Reviewing a nanobody against a bacterial AraC effector-binding domain-containing protein

The target is the AraC effector-binding domain-containing protein, from Bacteria, and the binder is a nanobody, with each chain numbered sequentially as shown rather than by an antibody scheme.

Target sequence: MVQVALETVTPQVLAAVTDRVQIKDIPTAWEPALYQVKAFLAERTDLGGEGRQVFVYHHPTQRDQPMEIDFGIEVPKPFEPAGAVKCVSTPEGRVASATHIGSLKTLPQTHMAIHQWCAANGHGIGGFSWETYEWGDGPDPIKTEVRYLLR

Starting nanobody: QVQLQESGGGLVQAGDSLRLSCTTSGSLRAFSKVGWFRQAPGEEREFGASITSRGKTNYADSVKGRFTISRDNAKNTVYLQMNSLKAEDTAVYYCAAALFPSSYSDSSFYYWGQGTQVTVSS

Modelled complex:
């Protein structure tokens, strides 16, 4: 059962490759973007290379338009862009958040729970959402933090 | 485009050893996990072994103690040392890689080699 919480967040710096994709194409679009980021970080040991994967979704104004997505990895500090890899930040402010535990196939249910919670509690969504992935270790399930920026 | 290339397969007798190699065209360090899967004729592909970028290894019970996975970042290569081979080890062996640490299922590995045949005769 997904519990939705209100929290206030600060920005997190990401190394990211940005693309505009239809939601149905995300399963094939993420790989070339993240490979470029991982290859960049493999050569930049000053940036850690062990940050969490973060996808930042910039919501379109119309539902059939493609979504702009930052396919990113957390880094401890700003850096100068290189090739397609740029330095971006997650939004700051009030968010509705939930932790998704388990299969990414059911991740849309967590997104829906947040939308329903926002409607029930009178919150408008502010045009951004992002997912932070915490991969499991052995039997531990994958955890995905889902955040929606509020107006 | 990153490519994975397996080598070292062949025909051997039961009790023999083989070493498989998997070389990546990109930086091996970009992958959080690299592993070996195998598929016997008419069977589903099954997990064999994996190694993380930090060196943590994991093995299927059927190969534990007989197979050893290792990596050489400088050569962009992952090895599978297979000792005490049995007829049951006969399969096509696939190298696979993942950008992030994920479960051992083959659905979490995005990069795959074309496979190398290992045949163990009695």
């Amino acid at each position: 059962m997904v519990q939705v919480a209100l929290e206030t967040v600060t920005p997190q710096v990401l190394a990211a490759v940005t693309d505009r994709v239809q939601i149905k194409d995300i399963p094939t679009a993420w790989e070339p973007a993240l490979y470029q980021v991982k290859a960049f970080l493999a050569e930049r040991t000053d940036l850690g290379g062990e940050g969490r994967q973060v996808f930042v979704y910039h919501h379109p104004t119309q539902r059939d338009q493609p979504m702009e997505i930052d396919f990113g990895i957390e880094v401890p500090k700003p850096f100068e862009p290189a090739g397609a890899v740029k330095c971006v930040s997650t939004p700051e402010g009030r968010v509705a958040s939930a932790t998704h535990i388990g299969s990414l196939k059911t991740l849309p249910q967590t997104h829906m729970a947040i939308h329903q919670w926002c409607a029930a509690n009178g919150h408008g969504i502010g045009g951004f959402s992002w997912e932070t992935y915490e991969w499991g270790d052995g039997p531990d399930p994958i955890k995905t933090e889902v955040r929606y920026l509020l107006r | 485009q990153v490519q994975l290339q397996e080598s070292g397969g062949g025909l051997v007798q039961a009790g023999d050893s083989l070493r498989l190699s998997c070389t990546t065209s990109g930086s091996l360090r970009a992958f959080s996990k690299v592993g070996w899967f195998r598929q016997a004729p008419g069977e589903e592909r099954e997990f064999g072994a994996s190694i993380t970028s930090r060196g943590k290894t994991n093995y299927a019970d059927s190969v534990k103690g007989r197979f050893t996975i290792s990596r050489d970042n400088a050569k962009n290569t992952v090895y599978l040392q297979m000792n005490s081979l049995k007829a049951e080890d006969t399969a096509v062996y696939y190298c696979a890689a993942a950008l992030f640490p994920s479960s051992y299922s083959d659905s979490s590995f995005y990069y795959w080699g074309q496979g190398t045949q290992v045949t163990v005769s009695s």

The structures described here are computed models, and every effect on binding comes from a computational interface score, not from an experiment.

The first trial makes two changes in CDR3 of the starting design, Phe100Asn and Ser103Gly. Phe100 lies against the target's Leu34, Lys38, Gln53 and Trp135, while Ser103 has no steady contact with the target. Carrying Phe100Asn and Ser103Gly, the complex with the target is predicted to be more stable than the parent, so both changes are carried forward. Asn100 keeps only the contact with Trp135, Gly103 still touches nothing steadily, and the neighbouring Ser102 now meets the target's Ile142. The smaller, polar Asn may suit a partly exposed spot better than a large nonpolar ring, but the two changes are not separated.

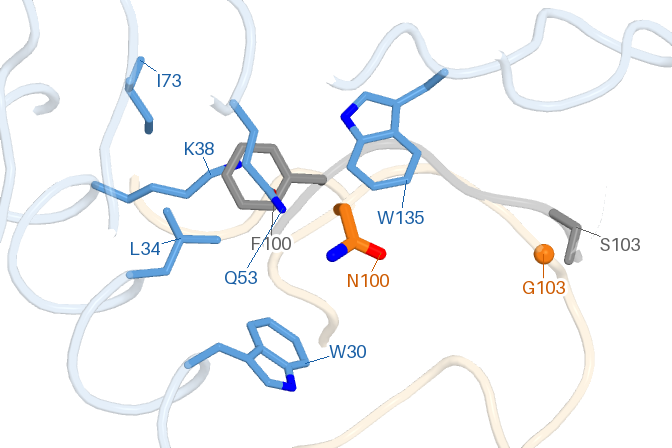
Phe100Asn and Ser103Gly, with the old side chains in gray, the new ones in orange and the target's residues, including Leu34, Lys38, Gln53 and Trp135, in blue. Only one of the repeated predictions is pictured each time, with dashes for its possible hydrogen bonds; the text follows the consensus of the predictions, so the two can differ.

The next trial makes one change in CDR1, Arg29Ser. In the parent, Arg29 rests against the target's Ala42. After Arg29Ser, the binder is predicted to bind more loosely, and the parent stays. Ser29 has only a marginal contact with Ala42. Since this is a single change, the loss belongs to it, and the likely reason is size: serine is too short to cover the surface that the long arginine side chain covers.

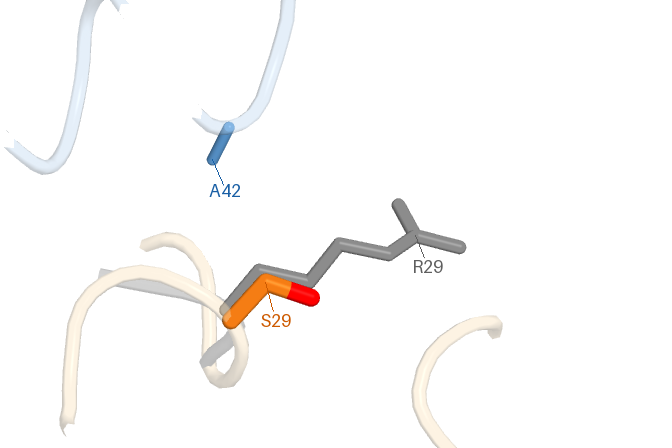
Arg29Ser beside the target's Ala42.

Three changes come together in the following trial: Arg54Asn in CDR2, and Pro101Met and Ser102Phe in CDR3. Arg54 forms a salt bridge with the target's Glu50, Pro101 sits against Trp135, and Ser102 touches Trp135 and Ile142. In this model, the three changes together appear to leave the binder much worse at binding the target, and they are dropped. The variant's placement on the target is too uncertain for new contacts to be read. Asparagine carries no charge to pair with Glu50, which may contribute, but the trial cannot say which change does the harm.

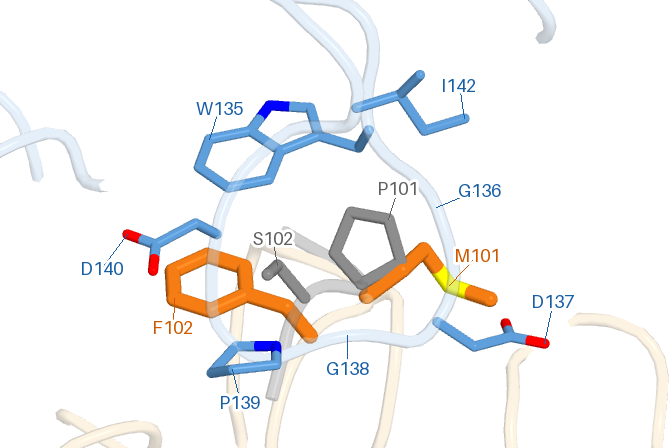
Ser102Phe and Pro101Met near the target's Trp135, Asp137, Gly138 and Ile142.

Position 54 is then changed alone, with Arg54Lys. The parent's Arg54 has its salt bridge with the target's Glu50. Carrying Arg54Lys, the complex is predicted to be more stable than the parent, and Lys54 goes forward. The new side chain makes the same salt bridge with Glu50, as expected when one positive charge replaces another. The contacts therefore show why the change is tolerated, but not why it is an improvement.

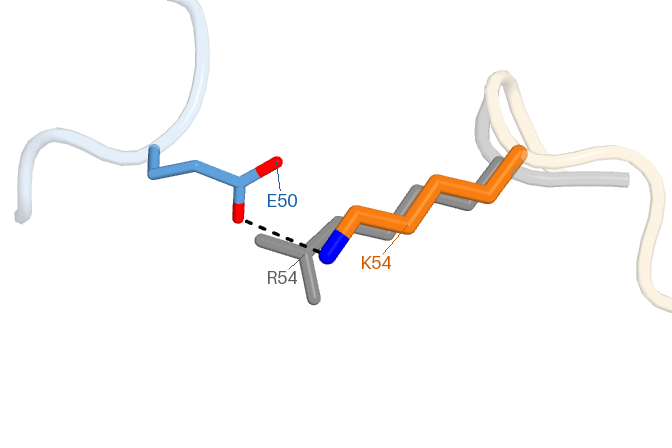
Arg54Lys facing the target's Glu50.

The next trial pairs Ala30Phe in CDR1 with Leu99Lys in CDR3. Ala30 nestles against the target's Tyr35, Lys38 and Ala39. Leu99 touches Glu31, Leu34, Tyr35 and Lys38, and its backbone hydrogen-bonds to Lys38. After Ala30Phe and Leu99Lys, the binder is predicted to bind far more loosely, so the parent is kept. The model does not settle on a reliable placement, and no replacement contacts can be described. One plausible cause is that Lys99 brings a positive charge close to the target's own Lys38 and into a largely nonpolar contact, though Phe30 may be at fault as well.

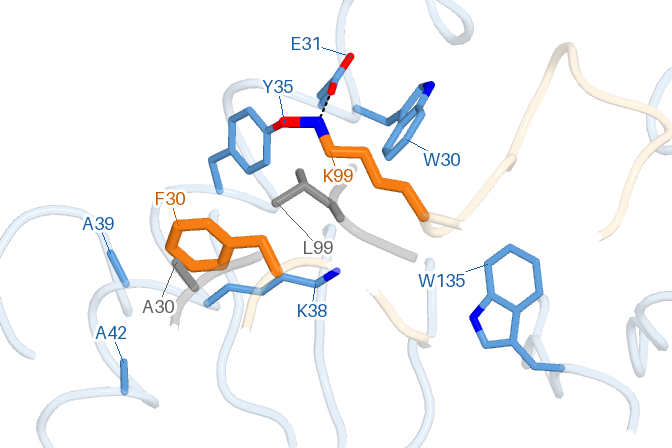
Leu99Lys and Ala30Phe near the target's Glu31, Tyr35, Lys38 and Ala39.

Lys56Arg is a single change in CDR2. Lys56 forms a salt bridge with the target's Asp137. In this model, Lys56Arg appears to leave the binder no better or worse at binding the target, and the parent, with Lys56, stays. Arg56 keeps the salt bridge with Asp137. The likely reading is that a positive charge is what counts here, and either basic residue supplies it.

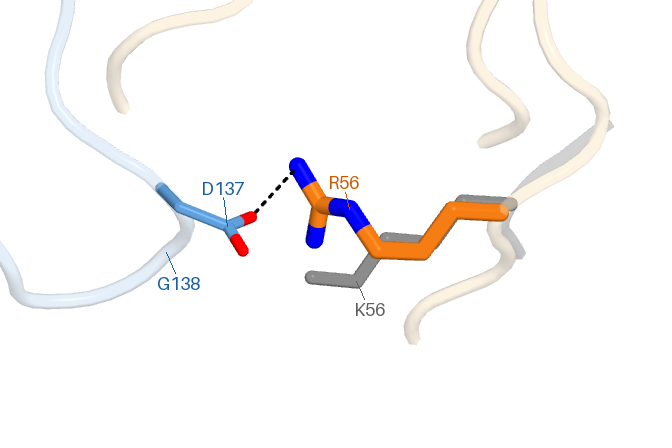
Lys56Arg beside the target's Asp137 and Gly138.

Two tryptophans are introduced next, Ala30Trp in CDR1 and Asn100Trp in CDR3. Ala30 still lies against the target's Tyr35, Lys38 and Ala39, and Asn100 against Trp135. Carrying Ala30Trp and Asn100Trp, the complex is predicted to be far less stable than the parent, and neither change is kept. The binder's position in the model becomes unreliable, leaving no new contacts to interpret. Bulk is the simplest suspect, since both replacements are much larger than the residues they displace, but their effects are not told apart.

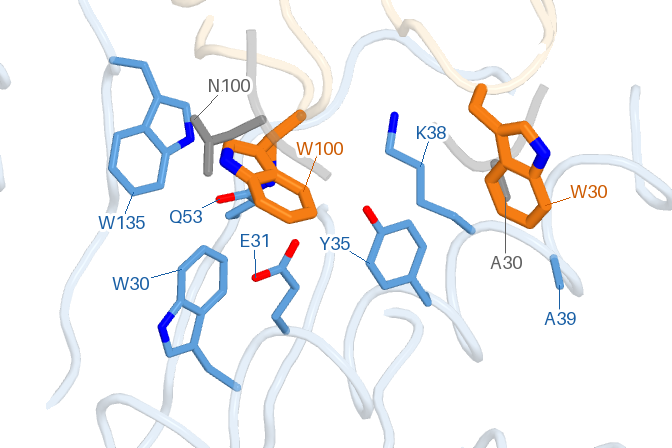
Ala30Trp and Asn100Trp near the target's Tyr35, Lys38, Ala39 and Trp135.

Three CDR3 changes follow: Asn100Phe, Tyr110Lys and Tyr111Lys. Asn100 touches the target's Trp135, Tyr110 lies on Glu31, and Tyr111 lies on Glu31 and Tyr35. After these changes, the binder is predicted to bind much more loosely, and the parent remains. Phe100 actually spreads over more of the target, reaching Trp30, Leu34, Gln53 and Trp135. Lys110 stays on Glu31, while Lys111 hardly meets it. Losing the aromatic contact of Tyr111 may outweigh what Phe100 gains, but that remains an inference from a combined trial.

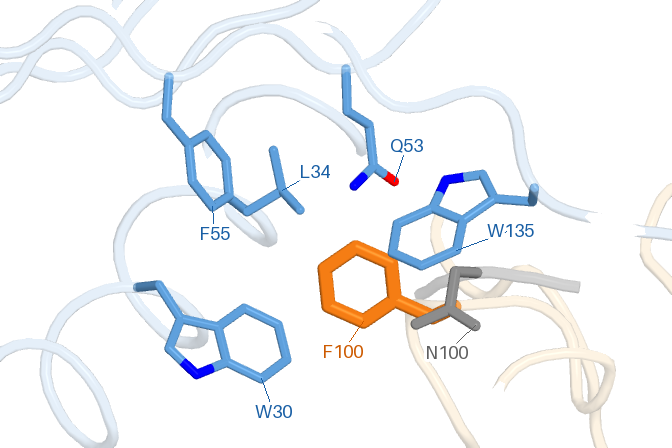
Asn100Phe near the target's Trp30, Leu34, Gln53 and Trp135.

The next trial combines Thr52Leu and Lys54Arg in CDR2 with Tyr110Gln in CDR3. Thr52 has no steady contact, Lys54 holds its salt bridge with the target's Glu50, and Tyr110 lies on Glu31. In this model, the three changes together appear to leave the binder far better at binding the target, and all three are carried forward. Leu52 still makes no steady contact, and Arg54 no longer pairs with Glu50, only grazing Asp137. Gln110 lies on both Trp30 and Glu31. That wider contact may help, but it seems small beside the predicted gain, and the contacts do not explain the rest.

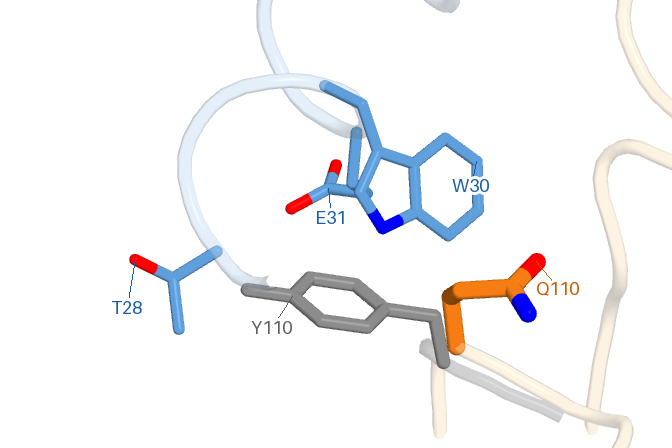
Tyr110Gln near the target's Thr28, Trp30 and Glu31.

Phe31Trp in CDR1 and Tyr104Val in CDR3 are tried together on this new parent. Phe31 sits against the target's Tyr35, and Tyr104 lightly touches Gly138. Carrying Phe31Trp and Tyr104Val, the complex is predicted to be far less stable than the parent, and the changes are set aside. Trp31 still meets Tyr35, whereas Val104 loses the slight contact with Gly138. So small a difference in contacts does not account for so large a predicted loss.

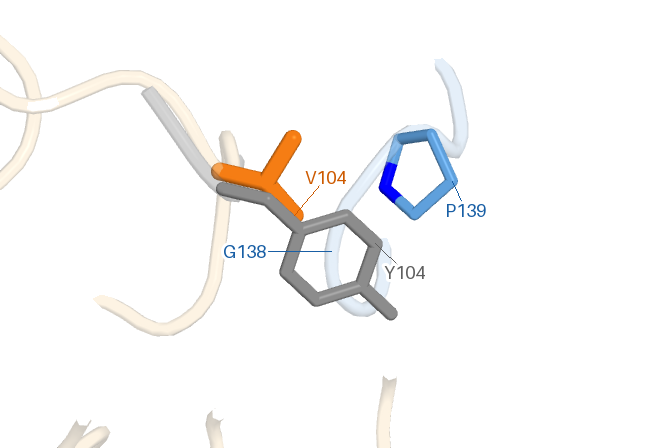
Tyr104Val near the target's Gly138 and Pro139.

The next trial combines Ala30Val in CDR1 with Pro101Leu and Tyr104Asp in CDR3. Ala30 touches the target's Tyr35, Lys38 and Ala39, Pro101 touches Trp135, and Tyr104 grazes Gly138. After these changes, the binder is predicted to bind more loosely, and the parent stays. Val30 keeps Tyr35 and Ala39 but not Lys38. Leu101 still lies on Trp135, which Ser102 now reaches too, and Asp104 touches nothing steadily. The slightly larger side chain at position 30 may fit less neatly, though any of the three changes could be responsible.

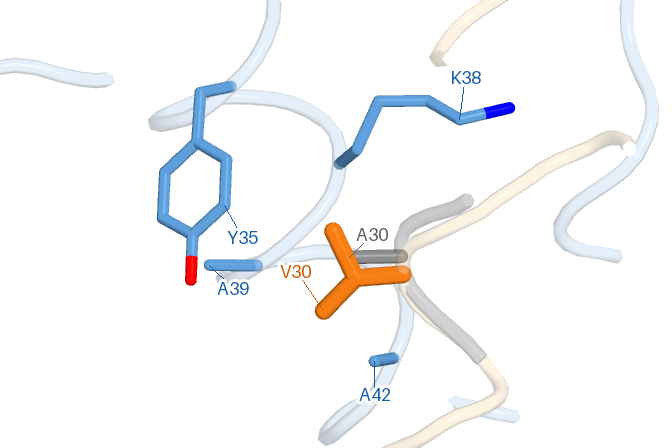
Ala30Val near the target's Tyr35, Lys38, Ala39 and Ala42.

Ala30Asp in CDR1 is then joined by Leu99Tyr and Tyr111Thr in CDR3. Ala30 has the same neighbours as before. Leu99 lies against the target's Trp30, Glu31, Leu34, Tyr35 and Lys38, with its backbone hydrogen-bonded to Lys38, and Tyr111 both touches and hydrogen-bonds to Glu31. In this model, the trio appears to leave the binder much worse at binding the target, and it is rejected. No dependable arrangement emerges from which to read new contacts. Threonine is probably too small to replace the broad contact of Tyr111, but the other two changes may matter as much.

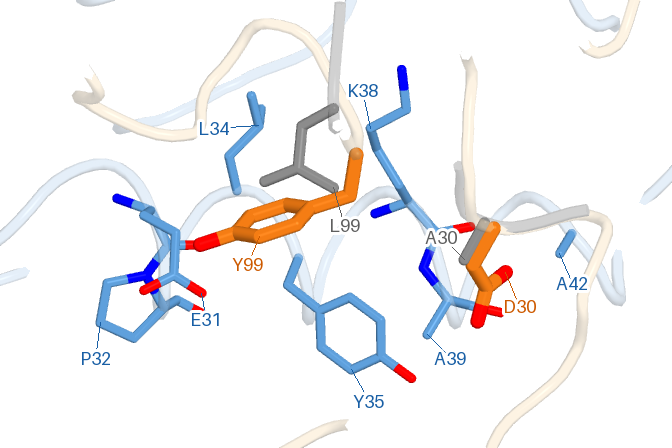
Leu99Tyr and Ala30Asp, laid onto the earlier design's pose, near the target's Glu31, Leu34, Tyr35, Lys38 and Ala39.

Two acids enter in the next trial, Phe31Glu in CDR1 and Asn100Asp in CDR3. Phe31 rests on the target's Tyr35 and Asn100 on Trp135. Carrying Phe31Glu and Asn100Asp, the complex is predicted to be far less stable than the parent, which is retained. The binder shifts to a different pose. Glu31 of the binder only brushes Gln53 and Trp135, while Asp100 touches Trp30, forms a salt bridge with Lys38 and hydrogen-bonds to Gln53, but also lies close to the target's Glu31. That repulsion between like charges may offset the new polar contacts.

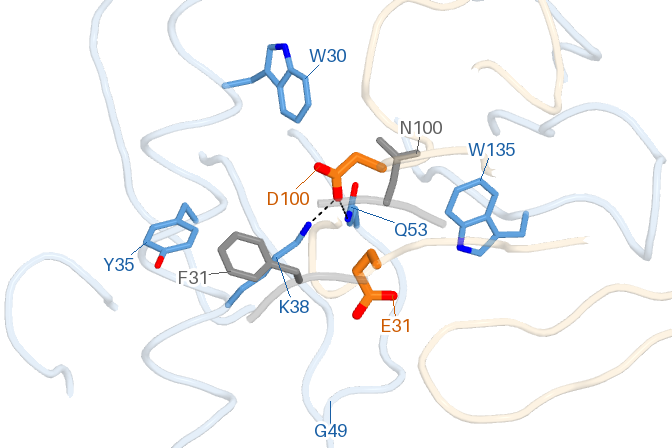
Asn100Asp and Phe31Glu near the target's Trp30, Tyr35, Lys38, Gln53 and Trp135.

Ser27His and Ser32Glu, both in CDR1, are now combined with Arg54Lys in CDR2. Ser27 grazes the target's Ala42 and Glu43, Ser32 hydrogen-bonds to Lys38, and Arg54 grazes Asp137. After these changes, the binder is predicted to bind more loosely, and the parent is kept. His27 gains contacts with Ala39 and Glu43, a hydrogen bond to Glu43 and a backbone hydrogen bond to Tyr35. Lys54 recovers the salt bridge with Glu50, and Asn100 gains a hydrogen bond to Gln53. Glu32, however, hardly touches Lys38. Losing the Ser32 hydrogen bond may be part of the cost, yet the contacts as a whole do not explain the decline.

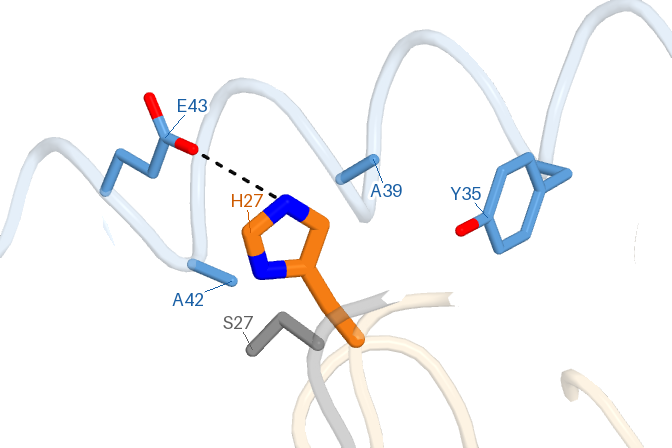
Ser27His near the target's Tyr35, Ala39, Ala42 and Glu43.

The next trial brings together Ala30Glu in CDR1 with Leu99Phe and Pro101Ala in CDR3. Ala30 and Leu99 keep their places on the target's helical surface around Tyr35 and Lys38, and Pro101 lies on Trp135. In this model, the three changes appear to leave the binder much worse at binding the target, so the parent stands. The variant has no trustworthy placement to inspect. Phe99 is as nonpolar as leucine, so if it contributes, its different size and shape are the likelier problem, but the trial does not isolate it.

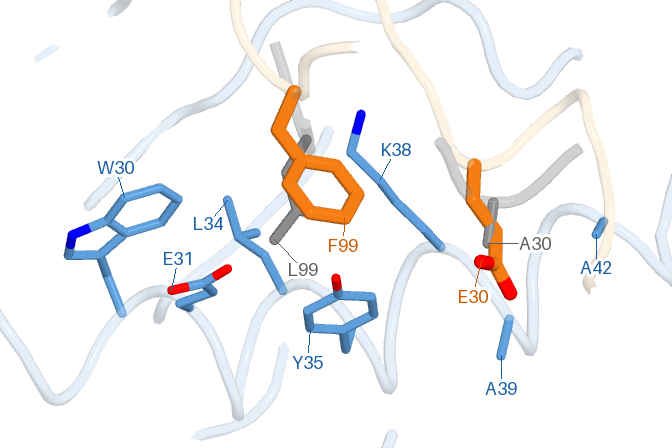
Leu99Phe and Ala30Glu near the target's Glu31, Leu34, Tyr35, Lys38 and Ala39.

Tyr104Phe is a single change in CDR3. Tyr104 makes only a slight contact with the target's Gly138. Carrying Tyr104Phe, the complex is predicted to be as stable as the parent, and Tyr104 stays. Phe104 lies more fully on Gly138 and on Pro139 beside it. The tyrosine's hydroxyl group therefore seems unnecessary here, and the added contact brings no predicted benefit.

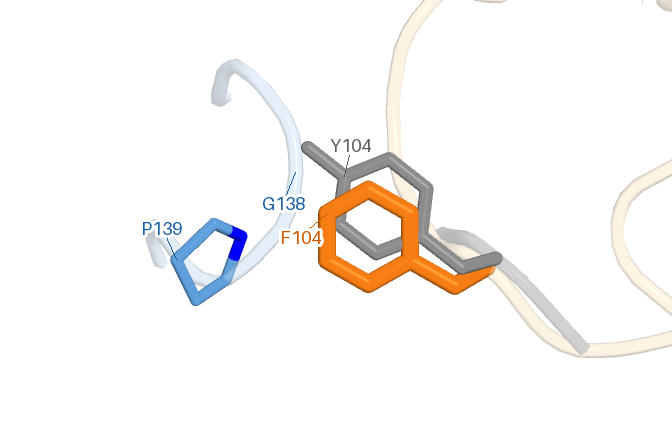
Tyr104Phe near the target's Gly138 and Pro139.

The last trial returns to position 100 with Asn100Pro alone. Asn100 touches the target's Trp135. After Asn100Pro, the binder is predicted to bind far more loosely, and the change is not kept. The model gives no reliable placement for the variant. Because nothing else changes, the loss can be assigned to this position, and proline's rigid ring, which restricts the backbone, is a likely cause.

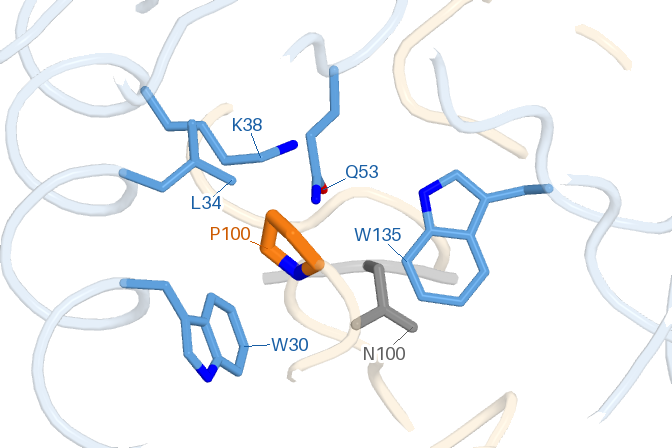
Asn100Pro near the target's Leu34, Lys38, Gln53 and Trp135.

The best design overall is the one that emerged from the trial of Thr52Leu, Lys54Arg and Tyr110Gln. It differs from the start by Thr52Leu, Phe100Asn, Ser103Gly and Tyr110Gln, with position 54 back to arginine, and it is predicted to bind far better than the starting nanobody.

Final nanobody: QVQLQESGGGLVQAGDSLRLSCTTSGSLRAFSKVGWFRQAPGEEREFGASILSRGKTNYADSVKGRFTISRDNAKNTVYLQMNSLKAEDTAVYYCAAALNPSGYSDSSFQYWGQGTQVTVSS

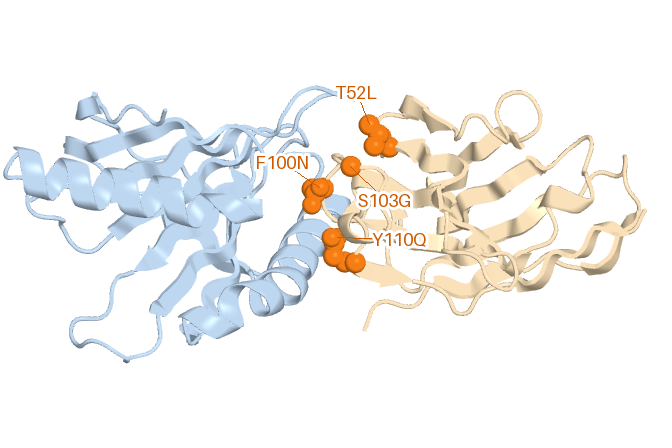
The whole final complex, with the target in pale blue, the binder in pale orange and the side chains that differ from the start as orange spheres.

What this target wants, as far as the predictions go, is a CDR1 and CDR3 surface that fits closely around its Glu31, Tyr35, Lys38 and Trp135. The predictions favor a small residue at position 30: phenylalanine, tryptophan, valine, aspartate and glutamate all appear in losing combinations, though never alone. They favor leucine at 99, where lysine, tyrosine and phenylalanine also appear only in losing combinations. Arginine at 29 has firmer support, because serine alone weakens the prediction.

At position 100, asparagine is favored. Proline alone is strongly disfavored, and tryptophan, phenylalanine and aspartate fare badly in company. Retaining Phe31, Ser32, Pro101 and Tyr111 is the cautious choice, since every replacement tried there belongs to a losing combination. Glutamine at 110 belongs to the largest predicted gain, but its own share is unknown. An aromatic residue suits position 104, where tyrosine and phenylalanine are predicted to be equivalent.

Positive charge is acceptable in CDR2, with two cautions. Lysine and arginine are interchangeable at 56 when tested, but the salt bridge to Asp137 is not among the main contacts of the final model. At 54, lysine alone helps an earlier parent, yet the best design carries arginine, so the preference appears to depend on the surrounding sequence. Above all, the predictions advise against adding bulk or charge at the closely packed positions 30 and 99, and against judging a change by its contacts alone: several variants gain contacts and are still predicted to bind less well.